Tuning a nanobody against a Thermosulfurimonas TonB domain

The nanobody in this study covers a surface made of helices and strands on a TonB C-terminal domain-containing protein from Thermosulfurimonas. Its CDR3 loop runs alongside a target strand, its framework rests against the helix near the start of the target chain, and CDR1 and CDR2 reach a second helical patch. Every structure and outcome here is a computational prediction, untested in the laboratory.

Target sequence: MILARIEKKRYYPRLARMRNYEGRVGLLLEISAEGKLLSVKIVKGSGHRILDRAALKITRMAAPFPPPPPELGPPPLKLKIFLRFHLKNGTVP

Starting nanobody: QVQLQESGGGLVQAGSSLRLACAATGSTSNIYSMGWYRQAPGKQRGMVAIITRRGKEYYADSVKGRFTISRDNAKNTVYLQMNSLKPEDTATYYCHALDLERGGGYISLESYWGQGTQVTVSS

Modelled complex:
Amino acid sequence: MILARIEKKRYYPRLARMRNYEGRVGLLLEISAEGKLLSVKIVKGSGHRILDRAALKITRMAAPFPPPPPELGPPPLKLKIFLRFHLKNGTVP
Amino acid sequence: QVQLQESGGGLVQAGSSLRLACAATGSTSNIYSMGWYRQAPGKQRGMVAIITRRGKEYYADSVKGRFTISRDNAKNTVYLQMNSLKPEDTATYYCHALDLERGGGYISLESYWGQGTQVTVSS
Repeated sequence: MILARIEKKRYYPRLARMRNYEGRVGLLLEISAEGKLLSVKIVKGSGHRILDRAALKITRMAAPFPPPPPELGPPPLKLKIFLRFHLKNGTVP
Repeated sequence: QVQLQESGGGLVQAGSSLRLACAATGSTSNIYSMGWYRQAPGKQRGMVAIITRRGKEYYADSVKGRFTISRDNAKNTVYLQMNSLKPEDTATYYCHALDLERGGGYISLESYWGQGTQVTVSS
């Protein structure tokens, strides 16, 4: 459900698309038991600051999340994810 | 590494049913969930249905009561039974697998995607 919320808010920055920048941004999220985004930070940059900033913005726009399943661990949940920016024929997949 | 292969898409008339299948191969031991997303032209990719390793099912509101996700653990395959199809369900359907690893005081999630299968529902 968390990744579904992020996917719904995903976008590709125009300047990055024009310059054909691609990469993966590694993020570490801290999420409350209620699904609030307590923090987000970059733990692995993509090599492009514009993509890194976009990954943070996408994640913040997707919050708040549904309450995370308790099986994932005690709150606050520390969650590492990657957002991939990839161009296929000049379009965002 | 996880590879996903979708099958079962096609062109059907409104009110018909289709069943999608997605087989996972490769390093599948840490898959936490599998499911389906869909994307129509000009729209964002959106969740359709997800089933977790423990069997918890999640559905988008637009498909509740019409679509059913299921899993065959022996084959690492998930199915999406799509009943009462509407033209609004027309999209490319992508299989998704979520790999979950624990370590370093946090959970790491990695997404794997299939290449997609087209579902077209005519009125």

Residues are numbered sequentially along each chain, without an antibody numbering scheme. At the start, binder Ile107 and Leu109 form backbone hydrogen bonds with the target strand at Lys78 and Lys80. Binder Tyr32 and Arg54 meet target Glu71, while the framework lies over target Met1, Ala4 and Glu7. Each variant is built on and compared with the template, meaning the best design so far.

The first variant, Gly105Tyr + Ser108Ala + Glu110Asp, sharply decreases predicted affinity. In the template, binder Gly105 and Ser108 only graze target Lys78 and Lys80, and Glu110 forms a salt bridge with target Arg24. The shorter aspartate may not reach that arginine, or tyrosine may not suit a loop shaped by glycine. The variant has no reliable modelled pose, so the cause stays open.

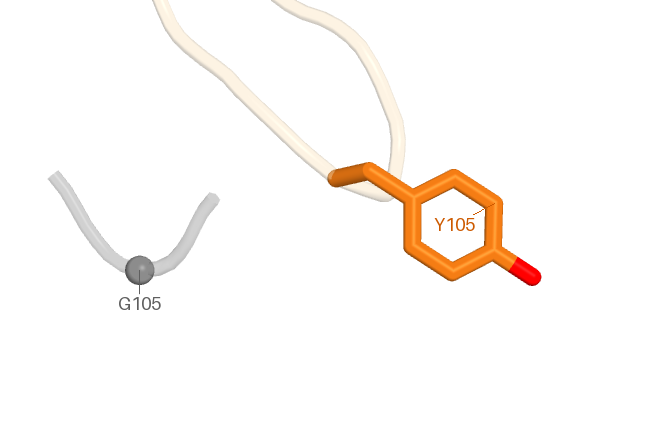
Gly105Tyr laid onto the template's pose, with no target residue near enough to draw; close-ups show old side chains in gray, new ones in orange and target residues in blue. Dashes in these pictures mark polar contacts in a single prediction; the discussion ignores those that don't recur across predictions.

With Ser108Thr alone, predicted binding is improved. Where serine only brushes target Lys80, threonine packs against it. Binder Glu110 also gains contact with target Phe82, although binder Tyr37 loses target Ala4. Threonine's extra methyl group can rest on the hydrocarbon part of a lysine, and its branched shape favors strand geometry, so both may help. This variant becomes the template.

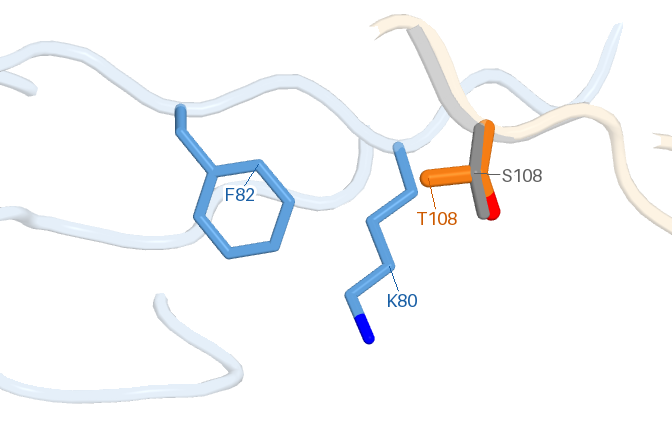
Ser108Thr with target Lys80 and Phe82.

Tyr58Lys + Gly103Ser + Ile107Met reduces predicted binding. Binder Tyr58 packs on target Met1, whereas lysine finds no lasting partner. Position 103 has no steady contact with either residue, and Met107 keeps the contacts of isoleucine. Farther off, binder Tyr37 and Arg45 lose their contacts with target Glu7, and Gln44 loses its hydrogen bond to the backbone of target Arg10. The framework side seems to loosen, and the template is kept.

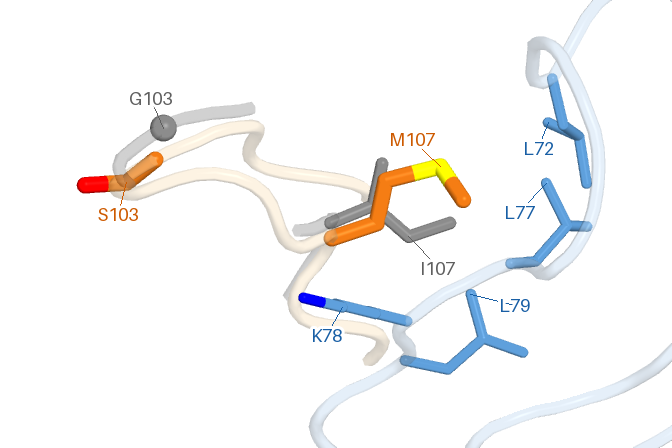
Ile107Met and Gly103Ser with target Leu72, Leu77, Lys78 and Leu79.

Predicted affinity also decreases with Ile107Met by itself. Both side chains pack on target Leu72, Leu77 and Leu79, and the backbone hydrogen bonds persist, but neighboring binder Leu109 no longer packs on Leu79. A flexible methionine may hold this part of CDR3 less firmly than a branched isoleucine, even while touching the same residues.

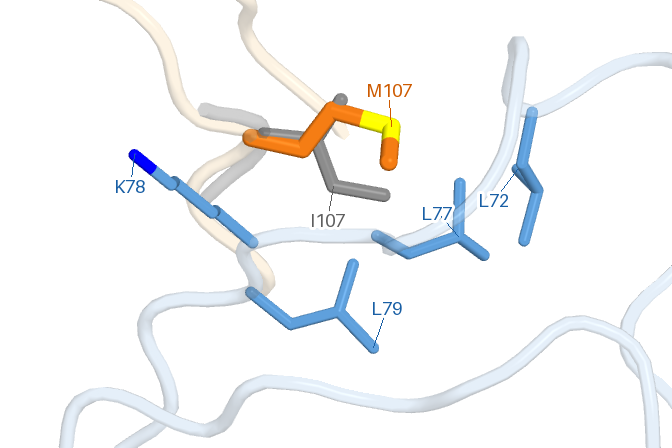
Ile107Met with target Leu72, Leu77, Lys78 and Leu79.

Leu98Tyr + Arg102Ala + Gly105Glu brings a large drop in predicted affinity. In the template, binder Leu98 packs on target Leu3, Arg102 hydrogen-bonds to the backbone of target Glu71 and Leu72, and Gly105 skims target Lys78. Alanine cannot make those side-chain hydrogen bonds, and tyrosine could crowd Leu3. These remain possibilities, since the variant cannot be placed on the target with confidence.

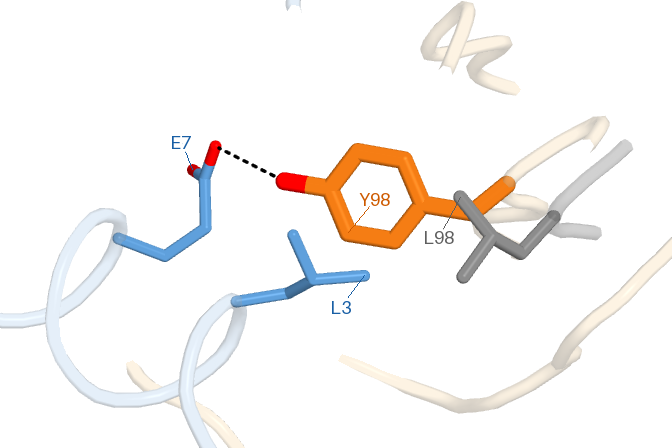
Leu98Tyr with target Leu3 and Glu7.

Taken alone, Tyr58Lys decreases predicted affinity. The packing on target Met1 again disappears, as do the contacts of binder Tyr37 with target Glu7 and of Gln44 with target Arg10. Binder Tyr32 also loses target Leu72, while Leu109 picks up target Leu3. A charged side chain appears to be a poor partner for the nonpolar methionine, and this one mutation is enough to disturb distant contacts.

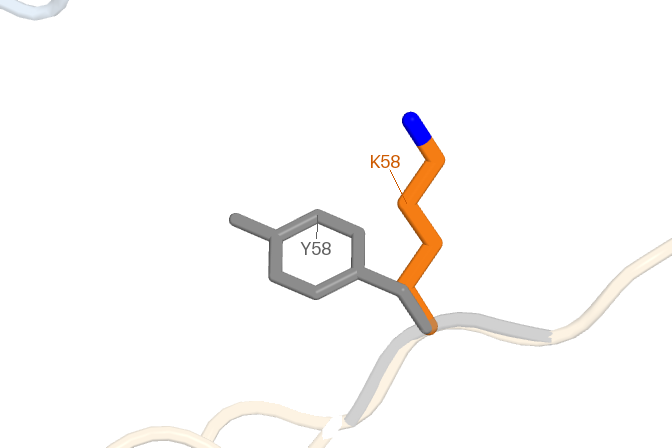
Tyr58Lys with the template laid onto the variant's pose and no target residue near enough to draw.

For Thr108Glu, predicted binding is reduced. A glutamate beside target Lys80 might be expected to form a salt bridge, but it only packs there, as threonine does. Binder Glu110 loses its contact with target Phe82, and Arg102 gains one with target Leu72. Shape may matter more than charge at this position, and the template keeps Thr108.

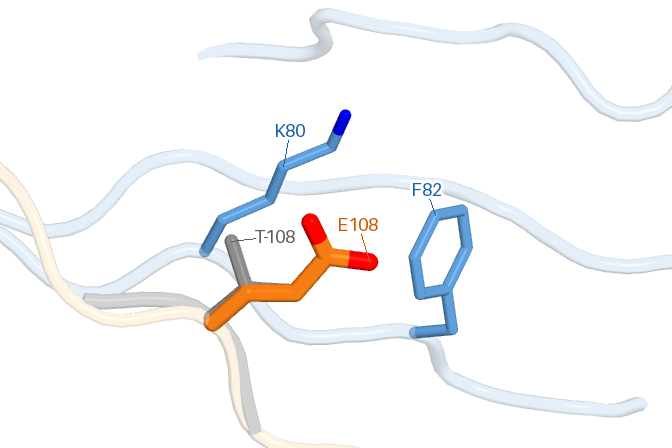
Thr108Glu with target Lys80 and Phe82.

Tyr32Arg + Thr108Tyr + Leu109Met lowers predicted affinity greatly. All the replaced residues touch the target in the template: Tyr32 at target Glu71 and Leu72, Thr108 at Lys80, and Leu109 at Leu79 and Ile81. No dependable pose emerges for the variant. Disturbing CDR1 and the strand pairing together may be too much, but no single mutation can be blamed.

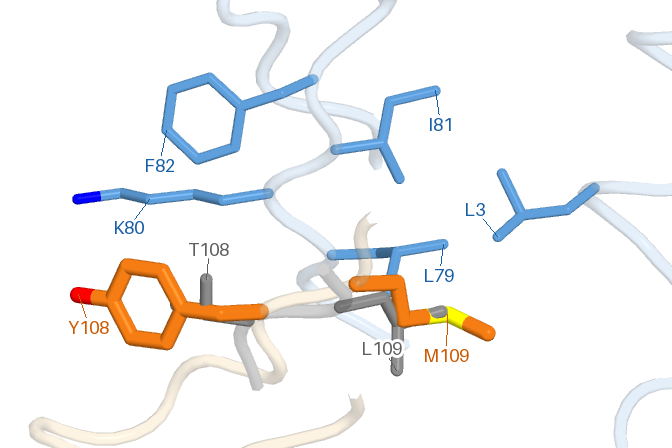
Leu109Met and Thr108Tyr with target Leu3, Leu79, Lys80, Ile81 and Phe82.

Predicted affinity increases with Leu98Ile + Asp99Lys + Ser111Asp. Binder Ile98 packs on target Leu3 as leucine does, position 99 still has no steady target contact, and Asp111 grazes Leu3 just as serine does. Binder Tyr37 regains target Ala4, while Leu109 loses target Ile81. These contacts do not explain the gain, which might come from a better-supported CDR3. All three mutations pass together into the new template.

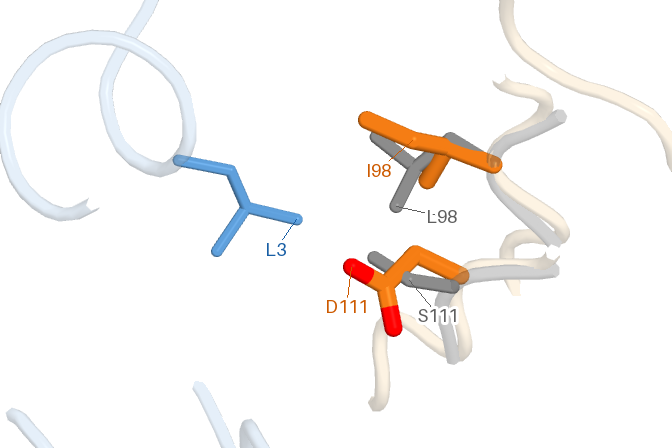
Leu98Ile and Ser111Asp with target Leu3.

Under Tyr32Leu + Arg54Gly + Tyr58Leu, predicted binding is strongly reduced. Leucine at binder position 32 cannot hydrogen-bond to target Glu71 and hardly reaches Leu72, and Gly54 gives up the salt bridge to Glu71. Leu58 still packs on target Met1, but binder Met47 loses Met1 and Ala4, and Tyr37 loses Ala4. Stripping Glu71 of these polar partners is a plausible cause.

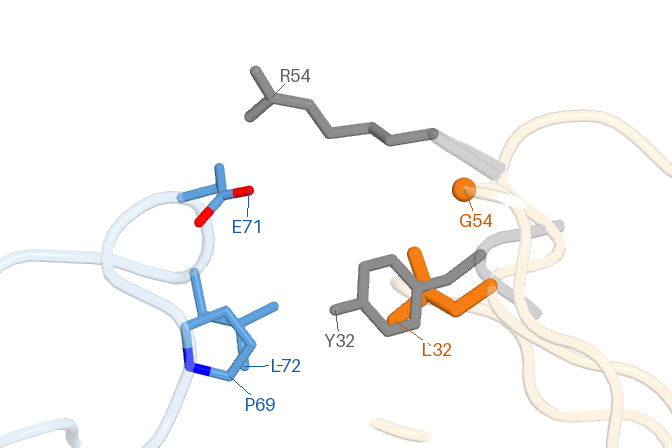
Tyr32Leu and Arg54Gly with target Pro69, Glu71 and Leu72.

Tyr32Phe + Thr108Gln + Leu109Arg makes predicted affinity fall steeply. Phenylalanine lacks the hydroxyl that binder Tyr32 offers to target Glu71, and glutamine replaces the compact threonine on target Lys80. Arginine puts a charge where binder Leu109 packs on the nonpolar target Leu79. Any of these could contribute, and the variant's pose is too uncertain to tell them apart.

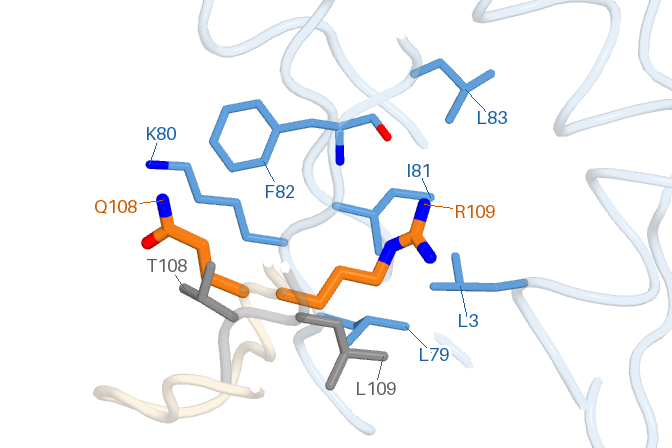
Leu109Arg and Thr108Gln laid onto the template's pose, with target Leu3, Leu79, Lys80, Ile81 and Phe82.

The combination Arg54Tyr + Leu109Glu + Asp111Met decreases predicted affinity by a wide margin. Binder Tyr54 packs on target Glu71 in place of the salt bridge. Glu109 keeps the old contacts with target Leu79 and Lys80, and also packs on Leu3 and hydrogen-bonds to its backbone. Met111 spreads over target Leu3, Ala4 and Glu7, while binder Tyr37 loses Ala4 and Glu7, and Gln44 loses Arg10. The new contacts may come at the framework's expense, and a carboxylate among leucines is probably costly as well.

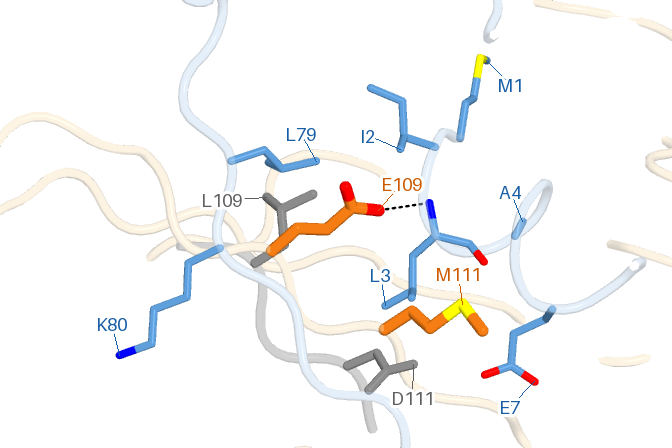
Leu109Glu and Asp111Met with target Met1, Leu3, Ala4, Glu7, Leu79 and Lys80.

With Leu100Phe + Gly105Glu + Ile107Leu, predicted binding is reduced. Binder Phe100 packs on target Leu72 and Leu79, where leucine only brushes Leu72. Glu105 forms a salt bridge with target Lys78, and Leu109 recovers target Ile81. Leu107 keeps the backbone hydrogen bonds but loses target Leu77. That loss, or strain from replacing glycine, may outweigh the additions. Gaining contacts does not guarantee a better design.

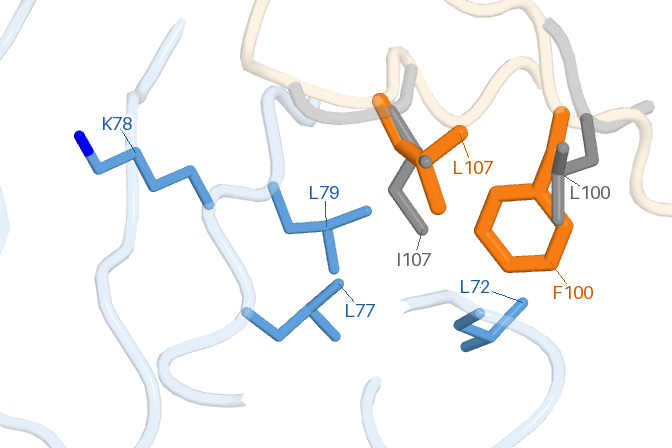
Ile107Leu and Leu100Phe with target Leu72, Leu77, Lys78 and Leu79.

The single mutation Tyr32Ile decreases predicted affinity. The hydrogen bond to target Glu71 vanishes, packing on Leu72 fades to a light touch, and binder Met47 loses target Met1. With nothing else mutated, this suggests that the site benefits from tyrosine's reach and polar tip, which a short aliphatic side chain cannot supply.

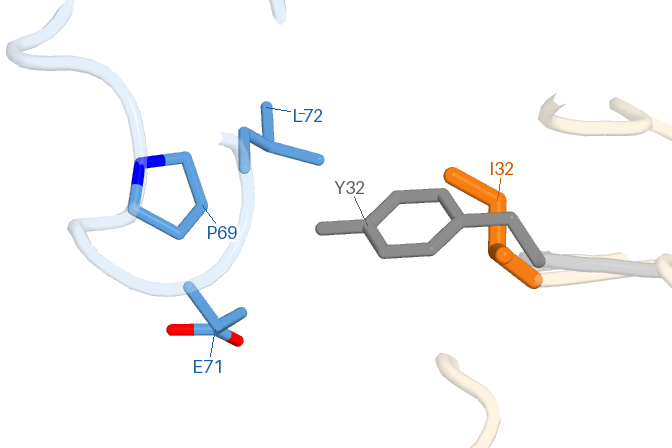
Tyr32Ile with target Pro69, Glu71 and Leu72.

Leu100Asn + Thr108Trp + Glu110Asp leaves predicted binding much reduced. In the template, binder Leu100 sits at the edge of target Leu72, Thr108 packs on Lys80, and Glu110 engages Arg24 and Phe82. The variant yields no trustworthy pose. Tryptophan may be too bulky, or aspartate too short. Both variants carrying Glu110Asp fare badly, though neither isolates it.

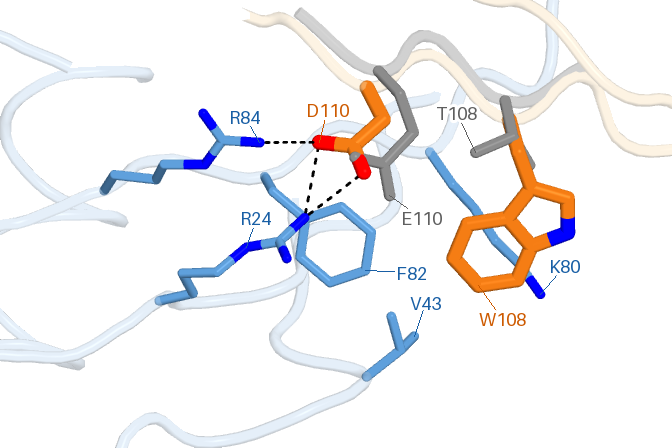
Thr108Trp and Glu110Asp with target Arg24, Val43, Lys80, Phe82 and Arg84.

With Tyr58Val, predicted binding is essentially unchanged. Valine packs on target Met1 just as tyrosine does. Set beside the lysine result, this suggests that binder position 58 needs nonpolar contact more than an aromatic ring. The template retains Tyr58.

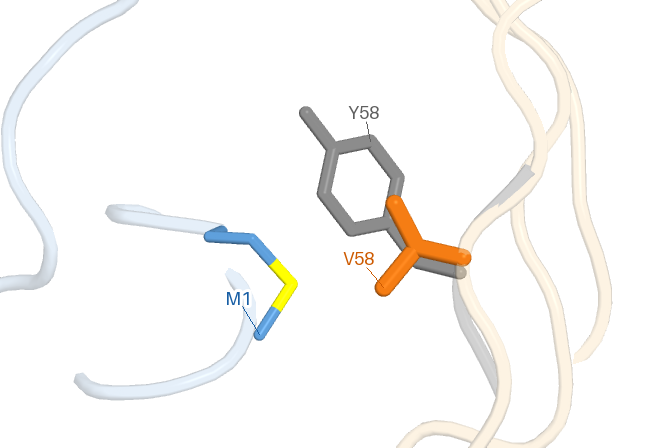
Tyr58Val with target Met1.

The best design overall carries Leu98Ile + Asp99Lys + Ser108Thr + Ser111Asp, all in CDR3. Its predicted binding is greatly improved over the starting nanobody, and its interface is modelled with confidence.

Final nanobody: QVQLQESGGGLVQAGSSLRLACAATGSTSNIYSMGWYRQAPGKQRGMVAIITRRGKEYYADSVKGRFTISRDNAKNTVYLQMNSLKPEDTATYYCHAIKLERGGGYITLEDYWGQGTQVTVSS

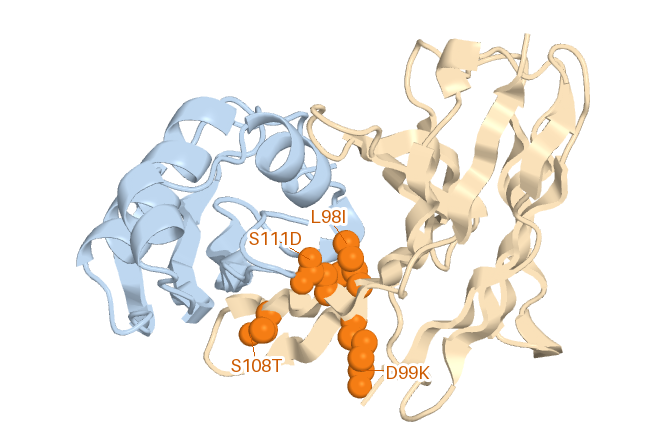
The final complex, with the target in pale blue, the binder in pale orange and the side chains that differ from the start as orange spheres.

Against this target, the predictions favor a CDR3 that pairs with the strand at target Lys78 and Lys80. Binder position 107 does best with isoleucine against target Leu72, Leu77 and Leu79, and position 108 with a compact threonine on Lys80. Around them, binder Tyr106 packs on target Leu28, Lys78 and Lys80, Leu109 covers Leu79, and Glu110 reaches Arg24 and Phe82. Binder Ile98 covers target Leu3, though its benefit is seen only together with Lys99 and Asp111.

Away from the strand, the predictions favor polar partners for target Glu71, namely tyrosine at binder position 32 and arginine at 54. Target Met1 suits nonpolar packing from position 58, where tyrosine or valine serves. The framework completes the interface, with binder Tyr37, Arg45, Met47 and Trp113 over target Met1, Ala4 and Glu7, and Gln44 bonded to the backbone of Arg10.

The single mutations argue against isoleucine at binder position 32, lysine at 58, methionine at 107 and glutamate at 108. Combined mutations give weaker grounds for avoiding bulk at 108, charge at 109, a shorter acid at 110 and replacement of Gly105. Overall, the predictions favor small refinements in CDR3 that leave the strand pairing, the Glu71 contacts and the framework's seat on the helix intact.